Student: The target is a MoaD/ThiS family protein from a Deltaproteobacteria bacterium.

Target sequence: MWRSSWPTMTRSRKVKVKIKFFAGLRKFSPDGDGFGELSIEDDSTVADILKALKVPPEKPSIILINGVHGDRDSSINDGDTISVFPPVAGG

Starting antibody Fv: VH: QVQLQESGPGLVAPSQSLSITCTVSGFSLTSNNINWVRQPPGKGLEWLGMIITGGRTYYNSALKSRLSISKDNSKSQVFLKMNSLHTDDTARYYCARMDVKDEMYWGQGTTLTVSS VL: DIVLTQSPASLSASVGETVTITCRASGNVVIPVAWYQQKQGKSPQLLVYYTDQLKDGVPSRFSGSGSGTQYSLKINSLQPDDFGSYYCQHQFKVPRTFGGGTKLEIK

Predicted complex (target, then binder):
Amino acid sequence: MWRSSWPTMTRSRKVKVKIKFFAGLRKFSPDGDGFGELSIEDDSTVADILKALKVPPEKPSIILINGVHGDRDSSINDGDTISVFPPVAGG
Amino acid sequence: QVQLQESGPGLVAPSQSLSITCTVSGFSLTSNNINWVRQPPGKGLEWLGMIITGGRTYYNSALKSRLSISKDNSKSQVFLKMNSLHTDDTARYYCARMDVKDEMYWGQGTTLTVSS
Amino acid sequence: DIVLTQSPASLSASVGETVTITCRASGNVVIPVAWYQQKQGKSPQLLVYYTDQLKDGVPSRFSGSGSGTQYSLKINSLQPDDFGSYYCQHQFKVPRTFGGGTKLEIK
């Protein structure tokens, strides 16, 4: 039998995420409308996504992952929704 | 065509458990979150919880101890379970899908009456 | 949890009038808000998302706005089809709570 001749499978793992930008950050979405879907490496963080979308690091103030507070260093799972908000506008 | 259809028992006695099934078509549960909302007769909308694509669940904190949401992606079904029913749980129960652009598509809802 | 205080609870108006429904969020953070219309015997339908974005297909006489933590739905030139109930919902963090609703009735 040729079982020992089976090649080792190397697979690049990508995950799909949704991103939502609010207010003045909407322009950083892939289509400029505040929404996007991205396929990214499975070890990516929120910071990696923001860098890929060319978001200046000082612009985001609140980051939510599936409606729960996160941050730039938060890891990303397949199917996550990341919501990014600018600083609160004063009263 | 996006569609959501709720089905449940209709009438249940107090202290029993509820199970409602949301069957979806026109989209995949692997790429869409499902929310559950209820509306008591003549009253407003109350968010119950949601299940995200990866299977993680989030609940209304006032009801969390009695709620469970699960899904079967291959059957295109989402399940709402609620224990220890009260007459105050009488309501129309909806499932709803929210897409990436925050367009929400609601089912028709199914009525649950909790009465002895 | 974010509480949405919606007012008025009930409103009577005539066809052709302009009405405004308000929703105030607890806390001091500006958040995104959606507005839903529910016609008698029907499921809720989205009108406005992200505070001021009109859903495709919704007539332009509907508009949403926000000022601080107060959010408004304005309906210009009311049509017969506009009578029903209206709900705000925030689109910020879980739980995604609703306002108490506004019933818009024909005068």
């Amino acid at each position: 039998m040729w079982r020992s001749s089976w090649p080792t499978m190397t697979r690049s793992r990508k995950v799909k995420v949704k991103i939502k930008f609010f207010a003045g950050l909407r322009k950083f979405s892939p289509d400029g409308d505040g929404f996007g879907e991205l396929s990214i490496e499975d070890d990516s963080t929120v910071a990696d996504i923001l860098k890929a979308l060319k978001v200046p690091p000082e612009k985001p103030s609140i980051i939510l992952i599936n409606g729960v507070h996160g941050d730039r260093d938060s890891s990303i799972n397949d199917g996550d929704t990341i919501s990014v908000f600018p600083p609160v506008a004063g009263g | 065509q996006v569609q959501l259809q709720e089905s449940g028992p209709g009438l249940v006695a107090p202290s029993q458990s509820l199970s409602i099934t949301c069957t979806v078509s026109g989209f995949s549960l692997t790429s869409n979150n499902i929310n559950w909302v209820r509306q008591p007769p003549g009253k407003g909308l109350e968010w119950l919880g949601m299940i995200i694509t990866g299977g993680r669940t989030y609940y209304n904190s006032a009801l969390k101890s009695r709620l469970s949401i699960s899904k079967d992606n291959s059957k295109s079904q989402v399940f709402l379970k609620m224990n220890s029913l009260h007459t105050d749980d009488t309501a129309r129960y909806y499932c709803a899908r929210m897409d990436v652009k925050d367009e929400m598509y609601w089912g028709q809802g199914t009525t649950l009456t909790v009465s002895s | 949890d974010i509480v949405l205080t919606q007012s008025p609870a009930s409103l009577s108006a005539s066809v052709g009038e302009t009405v405004t429904i308000t929703c105030r969020a607890s806390g001091n953070v500006v958040i995104p808000v959606a507005w839903y219309q529910q016609k008698q015997g029907k499921s809720p339908q989205l009108l406005v998302y992200y505070t001021d974005q009109l859903k495709d297909g919704v007539p332009s006489r509907f508009s949403g706005s926000g000022s601080g933590t107060q959010y408004s739905l304005k309906i210009n030139s009311l049509q017969p089809d506009d009578f029903g109930s209206y709900y705000c919902q925030h689109q910020f963090k879980v739980p995604r709570t609703f306002g108490g609703g506004t019933k818009l009735e024909i005068k």

Tutor: All structures and binding effects here are inferred by computation, not observed in experiments.

Student: The first step combines light-chain (LC) Pro32Leu and LC Arg96Trp. Pro32 rests against the target's Phe22 and Phe85, while Arg96 grazes its Gly67. What happens?

Tutor: The pair ranks lower, so the starting design remains the parent sequence. No reliable binding arrangement emerges, and either mutation could be responsible. From here on, antibody residues carry LC or HC (heavy chain), numbered sequentially along each chain, and unlabelled residues are the target's.

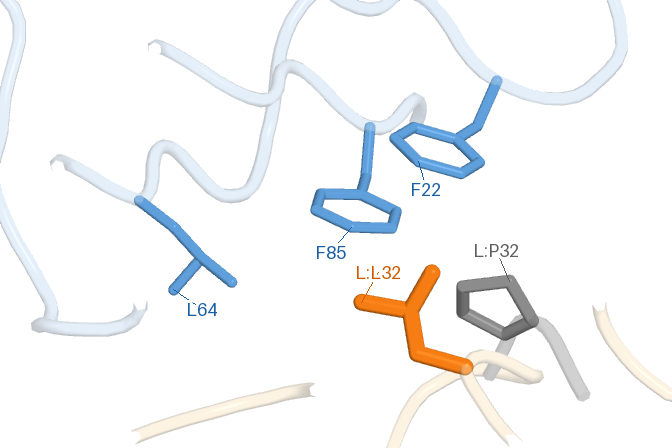
LC Pro32Leu near Phe22, Leu64 and Phe85, with the old side chain gray, the new one orange and target residues blue. Dashes in these pictures mark polar contacts in a single prediction; a bond that most other predictions lack is treated as absent in the text.

Student: LC Gln53, in CDR-L2, just brushes Arg26. What does LC Gln53Ile do?

Tutor: Predicted binding is essentially unchanged, and the parent stays. The isoleucine skims Arg26 and Phe35, probably too lightly to matter.

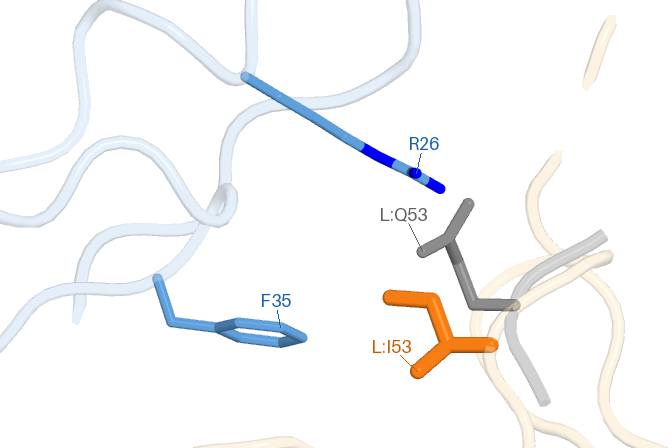
LC Gln53Ile beside Arg26 and Phe35.

Student: Next come HC Val100Asp, in CDR-H3, and LC Lys93Ile, in CDR-L3. The valine lies against Lys18, and the lysine against Gly67.

Tutor: Together they are predicted to be helpful, and both are kept. HC Asp100 forms a salt bridge with Lys18, hydrogen-bonds to the backbone of Lys20 and meets Phe35. LC Ile93 lightly touches Leu64, Gly67 and His69.

The antibody also shifts. LC Val30, LC Ile31 and LC Phe92 gain contacts with Val88, Phe85 and Phe22 respectively, while HC Lys101 loses its salt bridge to Asp33 and, like LC Tyr49, leaves Phe35. The benefit could come from either mutation or from the new seating.

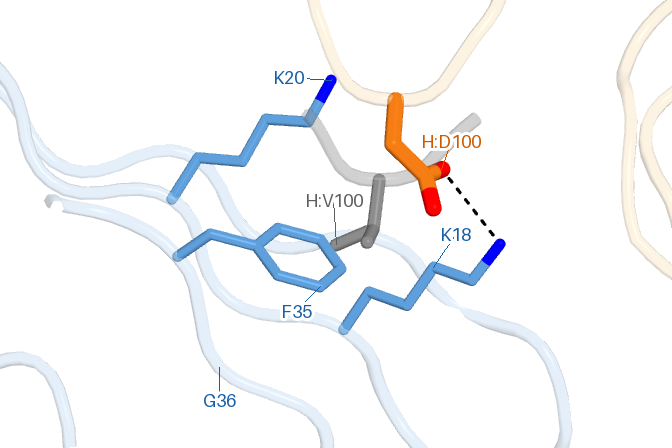
HC Val100Asp with Lys18, Lys20, Phe35 and Gly36.

Student: LC Val94 makes a backbone-to-backbone hydrogen bond with Gly67 and sits against Gly67 and Val68. How does LC Val94Leu fare?

Tutor: It ranks higher and joins the parent sequence. Leucine keeps the hydrogen bond and the Gly67 contact but loses Val68, so the contacts don't explain the gain.

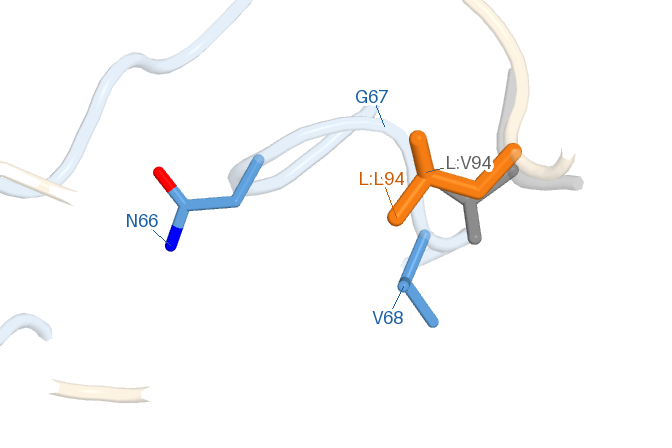
LC Val94Leu beside Asn66, Gly67 and Val68.

Student: What about HC Arg56Ser, in CDR-H2? The arginine lies along Asn77 and forms a salt bridge with Asp80.

Tutor: Predicted binding is sharply reduced, so the arginine stays. The mutant has no dependable placement on the target. Serine is short and uncharged, so it presumably cannot replace arginine's reach toward this acidic loop.

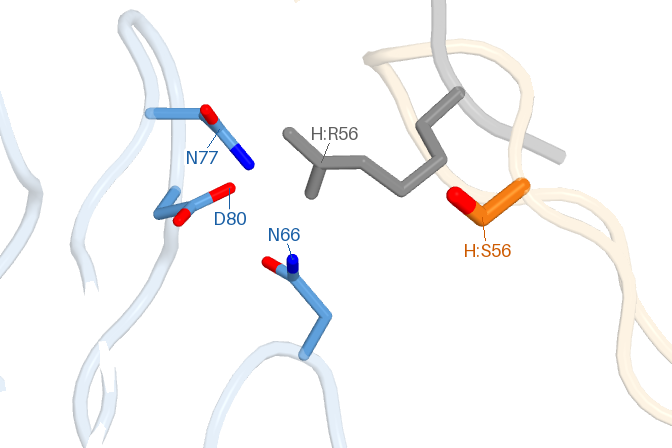
HC Arg56Ser with Asn66, Asn77 and Asp80.

Student: Now take LC Pro32Asp with LC Leu94Tyr. The proline contacts Phe85, and the leucine holds Gly67.

Tutor: This step is predicted to be very harmful and is discarded. The complex is too uncertain to show contacts. A charge beside an aromatic patch may be costly, or tyrosine may crowd the Gly67 loop.

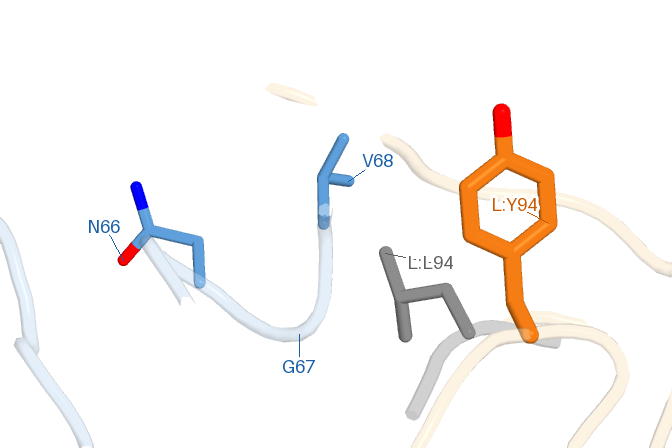
LC Leu94Tyr near Asn66, Gly67 and Val68.

Student: Suppose HC Asn32Asp accompanies LC Pro32Leu, both in their chain's first CDR. The asparagine has no stable contact, and the proline still meets Phe85.

Tutor: Predicted binding is improved, and both carry forward. LC Leu32 reaches Phe22 as well as Phe85, a natural match for a hydrophobic side chain, while HC Asp32 edges up to the positive Lys18. HC Met50 gains Asn66, LC Val30 takes over from LC Ile31 at Phe85, and LC Phe92 trades Phe22 for Ile62.

The same leucine was in the first step, so that loss may reflect LC Arg96Trp or the different parent.

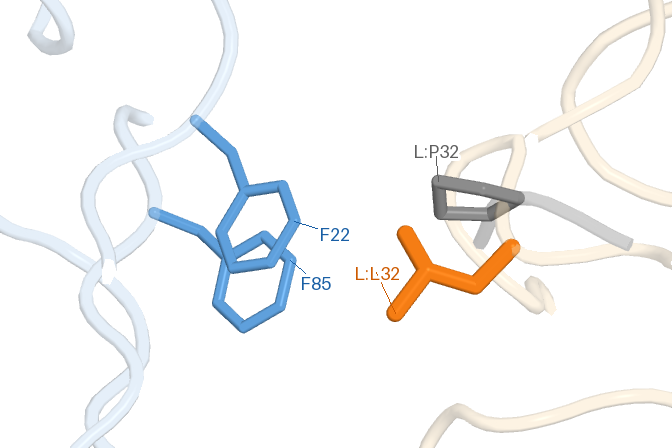
LC Pro32Leu with Phe22 and Phe85.

Student: HC Tyr58, in CDR-H2, hydrogen-bonds to Asn66 and covers Asn66 and Val68. LC Ile93 nestles against Leu64 and His69. What follows from HC Tyr58Asn plus LC Ile93Phe?

Tutor: The design ranks far lower and is dropped, with no trustworthy pose. Asparagine lacks tyrosine's broad ring, and phenylalanine may be too bulky for its spot, but the two effects can't be separated.

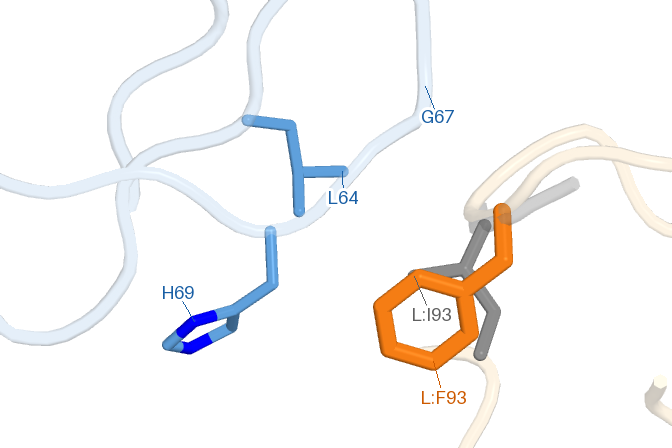
LC Ile93Phe near Leu64, Gly67 and His69.

Student: And HC Tyr58Arg with LC Phe92Leu? The tyrosine is on Asn66 and Val68, and the phenylalanine spans Ile62, Leu64 and Phe85.

Tutor: Predicted binding falls steeply, leaving the parent in place. Again the pose is unresolved. Both mutations remove an aromatic ring, which plausibly costs close contact at either site.

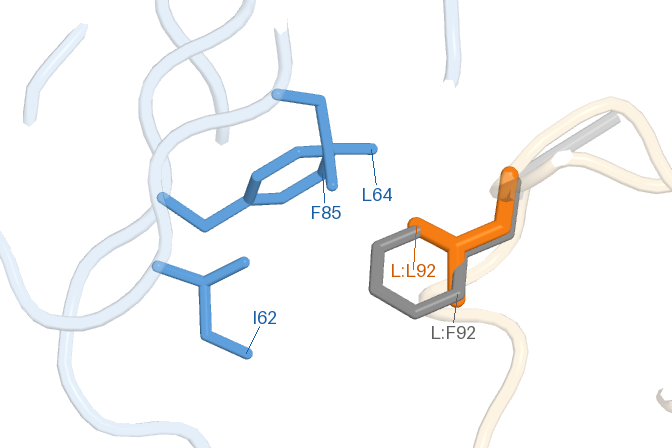
LC Phe92Leu with Ile62, Leu64 and Phe85.

Student: This step pairs HC Arg56Ser with LC Leu94Val. In the current parent, the arginine only grazes Asn77, and the leucine is bonded to Gly67.

Tutor: It ranks much lower, and neither is kept. The serine has no lasting contact, while valine preserves the Gly67 interactions. Such small contact changes hardly explain the drop, though its direction agrees with the earlier single mutations at both positions.

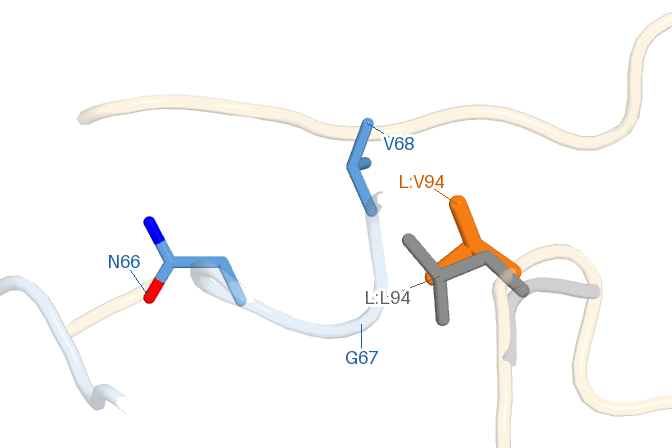
LC Leu94Val beside Asn66, Gly67 and Val68.

Student: How about HC Asp32Ser and HC Tyr58Arg? The aspartate lightly touches Lys18, and the tyrosine engages Asn66 and Val68.

Tutor: They are predicted to be strongly harmful, so the parent stands. Serine still brushes Lys18, but without a complementary charge. Arginine only skims Val68, the hydrogen bond to Asn66 disappears, and HC Met50 loses Asn66 too. A loosened hold on that loop is a likely contributor.

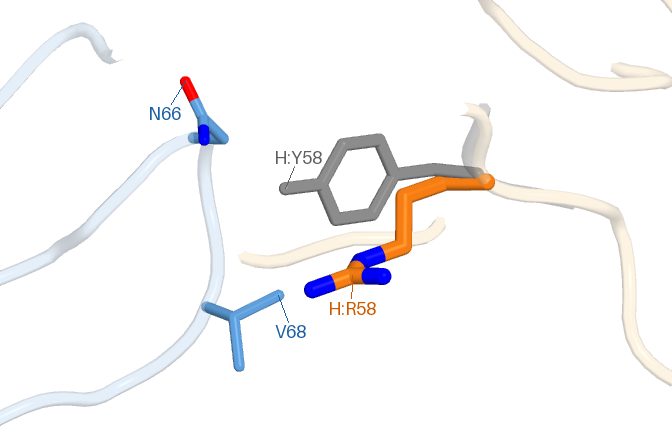
HC Tyr58Arg with Asn66 and Val68.

Student: Next are HC Asn33Asp and HC Asp100Ile. The asparagine has no regular partner. The aspartate forms a salt bridge with Lys18, bonds to the Lys20 backbone and contacts Phe35, with Glu37 close by.

Tutor: This combination ranks higher and becomes the parent sequence. HC Ile100 keeps the backbone bond and lies against Lys18 and Phe35, while HC Asp33 just reaches Thr81. HC Lys101 and LC Tyr50 also settle onto Phe35.

Isoleucine gives up the salt bridge, but it may relieve repulsion from Glu37 and better suit the Phe35 ring and the hydrocarbon stem of Lys18. Neither mutation is assessed alone, so that remains an inference.

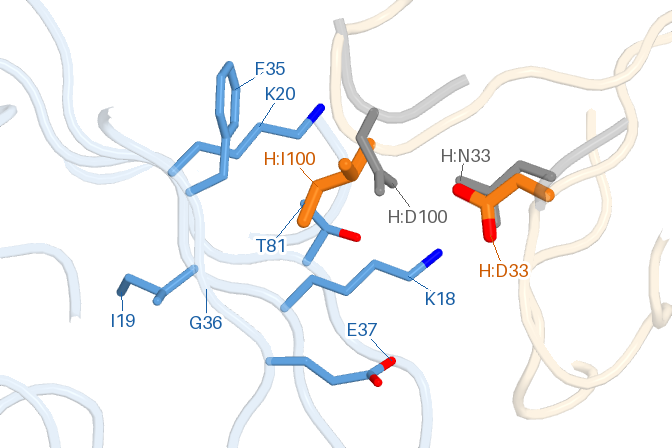
HC Asp100Ile and HC Asn33Asp with Lys18, Ile19, Lys20, Phe35, Gly36, Glu37 and Thr81.

Student: LC Tyr50, in CDR-L2, leans on Phe22 and Phe35, and LC Phe92 on Ile62, Leu64 and Phe85. What do LC Tyr50Asp and LC Phe92Leu do?

Tutor: Predicted binding is greatly reduced, and both are rejected. The aspartate makes no consistent contact, and the leucine retains Leu64 and Phe85 but misses Ile62. These hydrophobic surfaces seem to favor large rings.

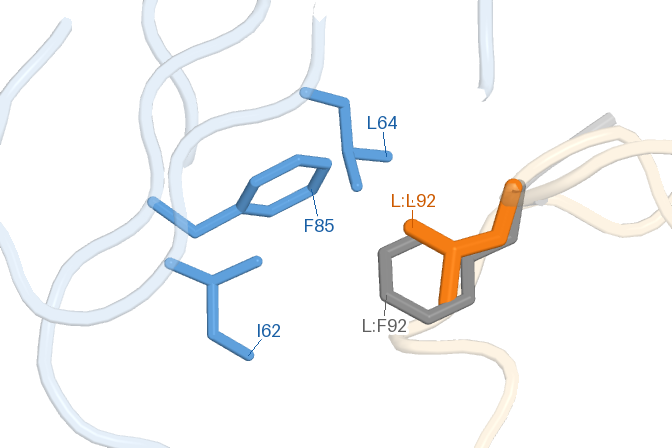
LC Phe92Leu against Ile62, Leu64 and Phe85.

Student: Consider HC Ile52His with LC Val30Gly. The isoleucine rests on Asn66, and the valine on Phe85.

Tutor: The pair ranks lower and isn't retained. Histidine leaves Asn66 for Gly79 and a hydrogen bond with Asp80, while glycine has only a faint contact with Phe85. The new bond apparently doesn't repay the lost packing.

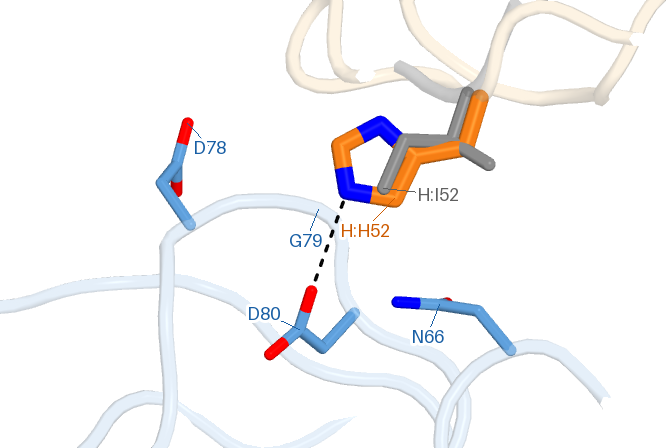
HC Ile52His with Asn66, Asp78, Gly79 and Asp80.

Student: What if HC Tyr58Lys and LC Phe92Ile replace the rings on Asn66 and Val68, and on Ile62, Leu64 and Phe85?

Tutor: That is predicted to be very harmful, so both rings stay. Lysine merely brushes Asn66 and Val68, without the hydrogen bond, and isoleucine holds only Phe85. Hydrophobicity alone may not suffice at LC 92, where size and shape probably matter too.

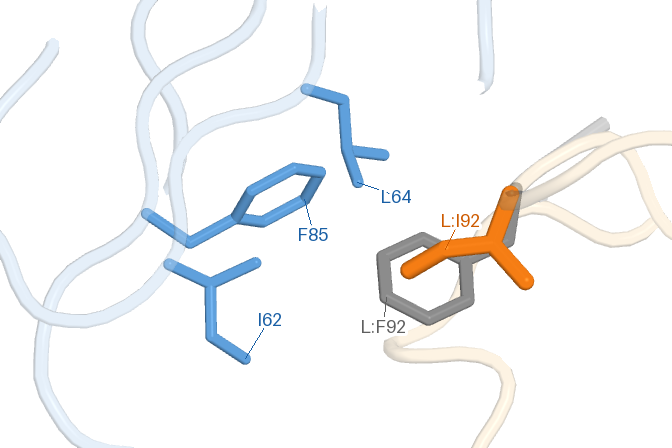
LC Phe92Ile near Ile62, Leu64 and Phe85.

Student: Then there is HC Tyr58Asn with LC Leu32Ser. The tyrosine sits on Asn66 and Val68, and the leucine on Phe22 and Phe85.

Tutor: The result ranks far lower, and the parent is kept. Asparagine only grazes Val68, and serine finds no steady partner. LC Phe92 swaps Ile62 for Phe22, and HC Asp32 loses the salt bridge it makes with Lys18 in this parent. Both small polar replacements probably leave too much surface uncovered.

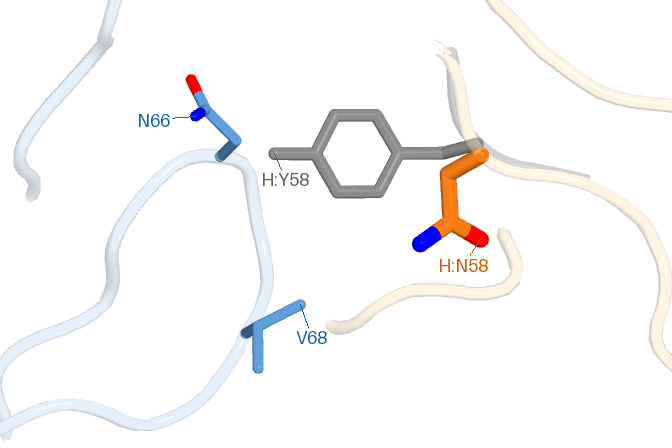
HC Tyr58Asn beside Asn66 and Val68.

Student: Which design comes out best overall?

Tutor: The one with HC Asn32Asp, HC Asn33Asp, HC Val100Ile, LC Pro32Leu, LC Lys93Ile and LC Val94Leu. It ranks far above the start, with a confidently predicted interface.

Final sequence: VH: QVQLQESGPGLVAPSQSLSITCTVSGFSLTSDDINWVRQPPGKGLEWLGMIITGGRTYYNSALKSRLSISKDNSKSQVFLKMNSLHTDDTARYYCARMDIKDEMYWGQGTTLTVSS VL: DIVLTQSPASLSASVGETVTITCRASGNVVILVAWYQQKQGKSPQLLVYYTDQLKDGVPSRFSGSGSGTQYSLKINSLQPDDFGSYYCQHQFILPRTFGGGTKLEIK

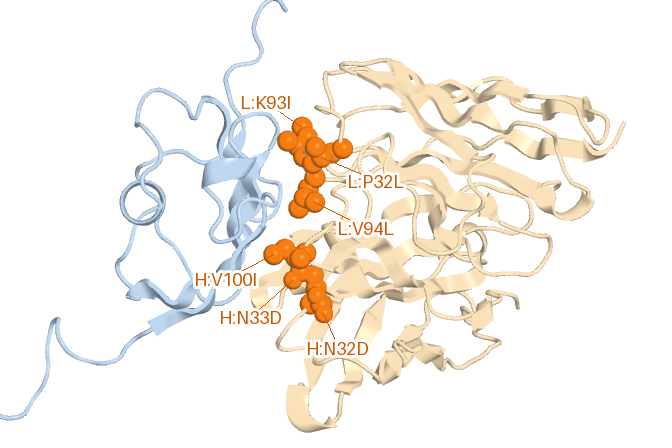
The whole final complex, with the target pale blue, the binder pale orange and side chains that differ from the start as orange spheres.

Student: So what does this target want from a binder?

Tutor: The predictions favor hydrophobic cover for Phe22, Phe35, Ile62, Leu64 and Phe85, supplied by rings at LC Tyr50 and LC Phe92 and by aliphatic side chains at LC Val30, LC Leu32, LC Ile93 and HC Ile100. On the loop from Asn66 to Val68, they favor HC Tyr58 for its ring and hydrogen bond, HC Met50 and HC Ile52 alongside, and leucine over valine at LC 94, whose backbone bonds to Gly67.

Favored charges complement the target: HC Asp32 with Lys18, HC Asp102 with Lys20, and HC Arg56 near Asn77 and Asp80. The predictions argue against shortening that arginine, removing the rings, or putting small polar or acidic residues on the hydrophobic patch, although the evidence for the last two comes from paired mutations.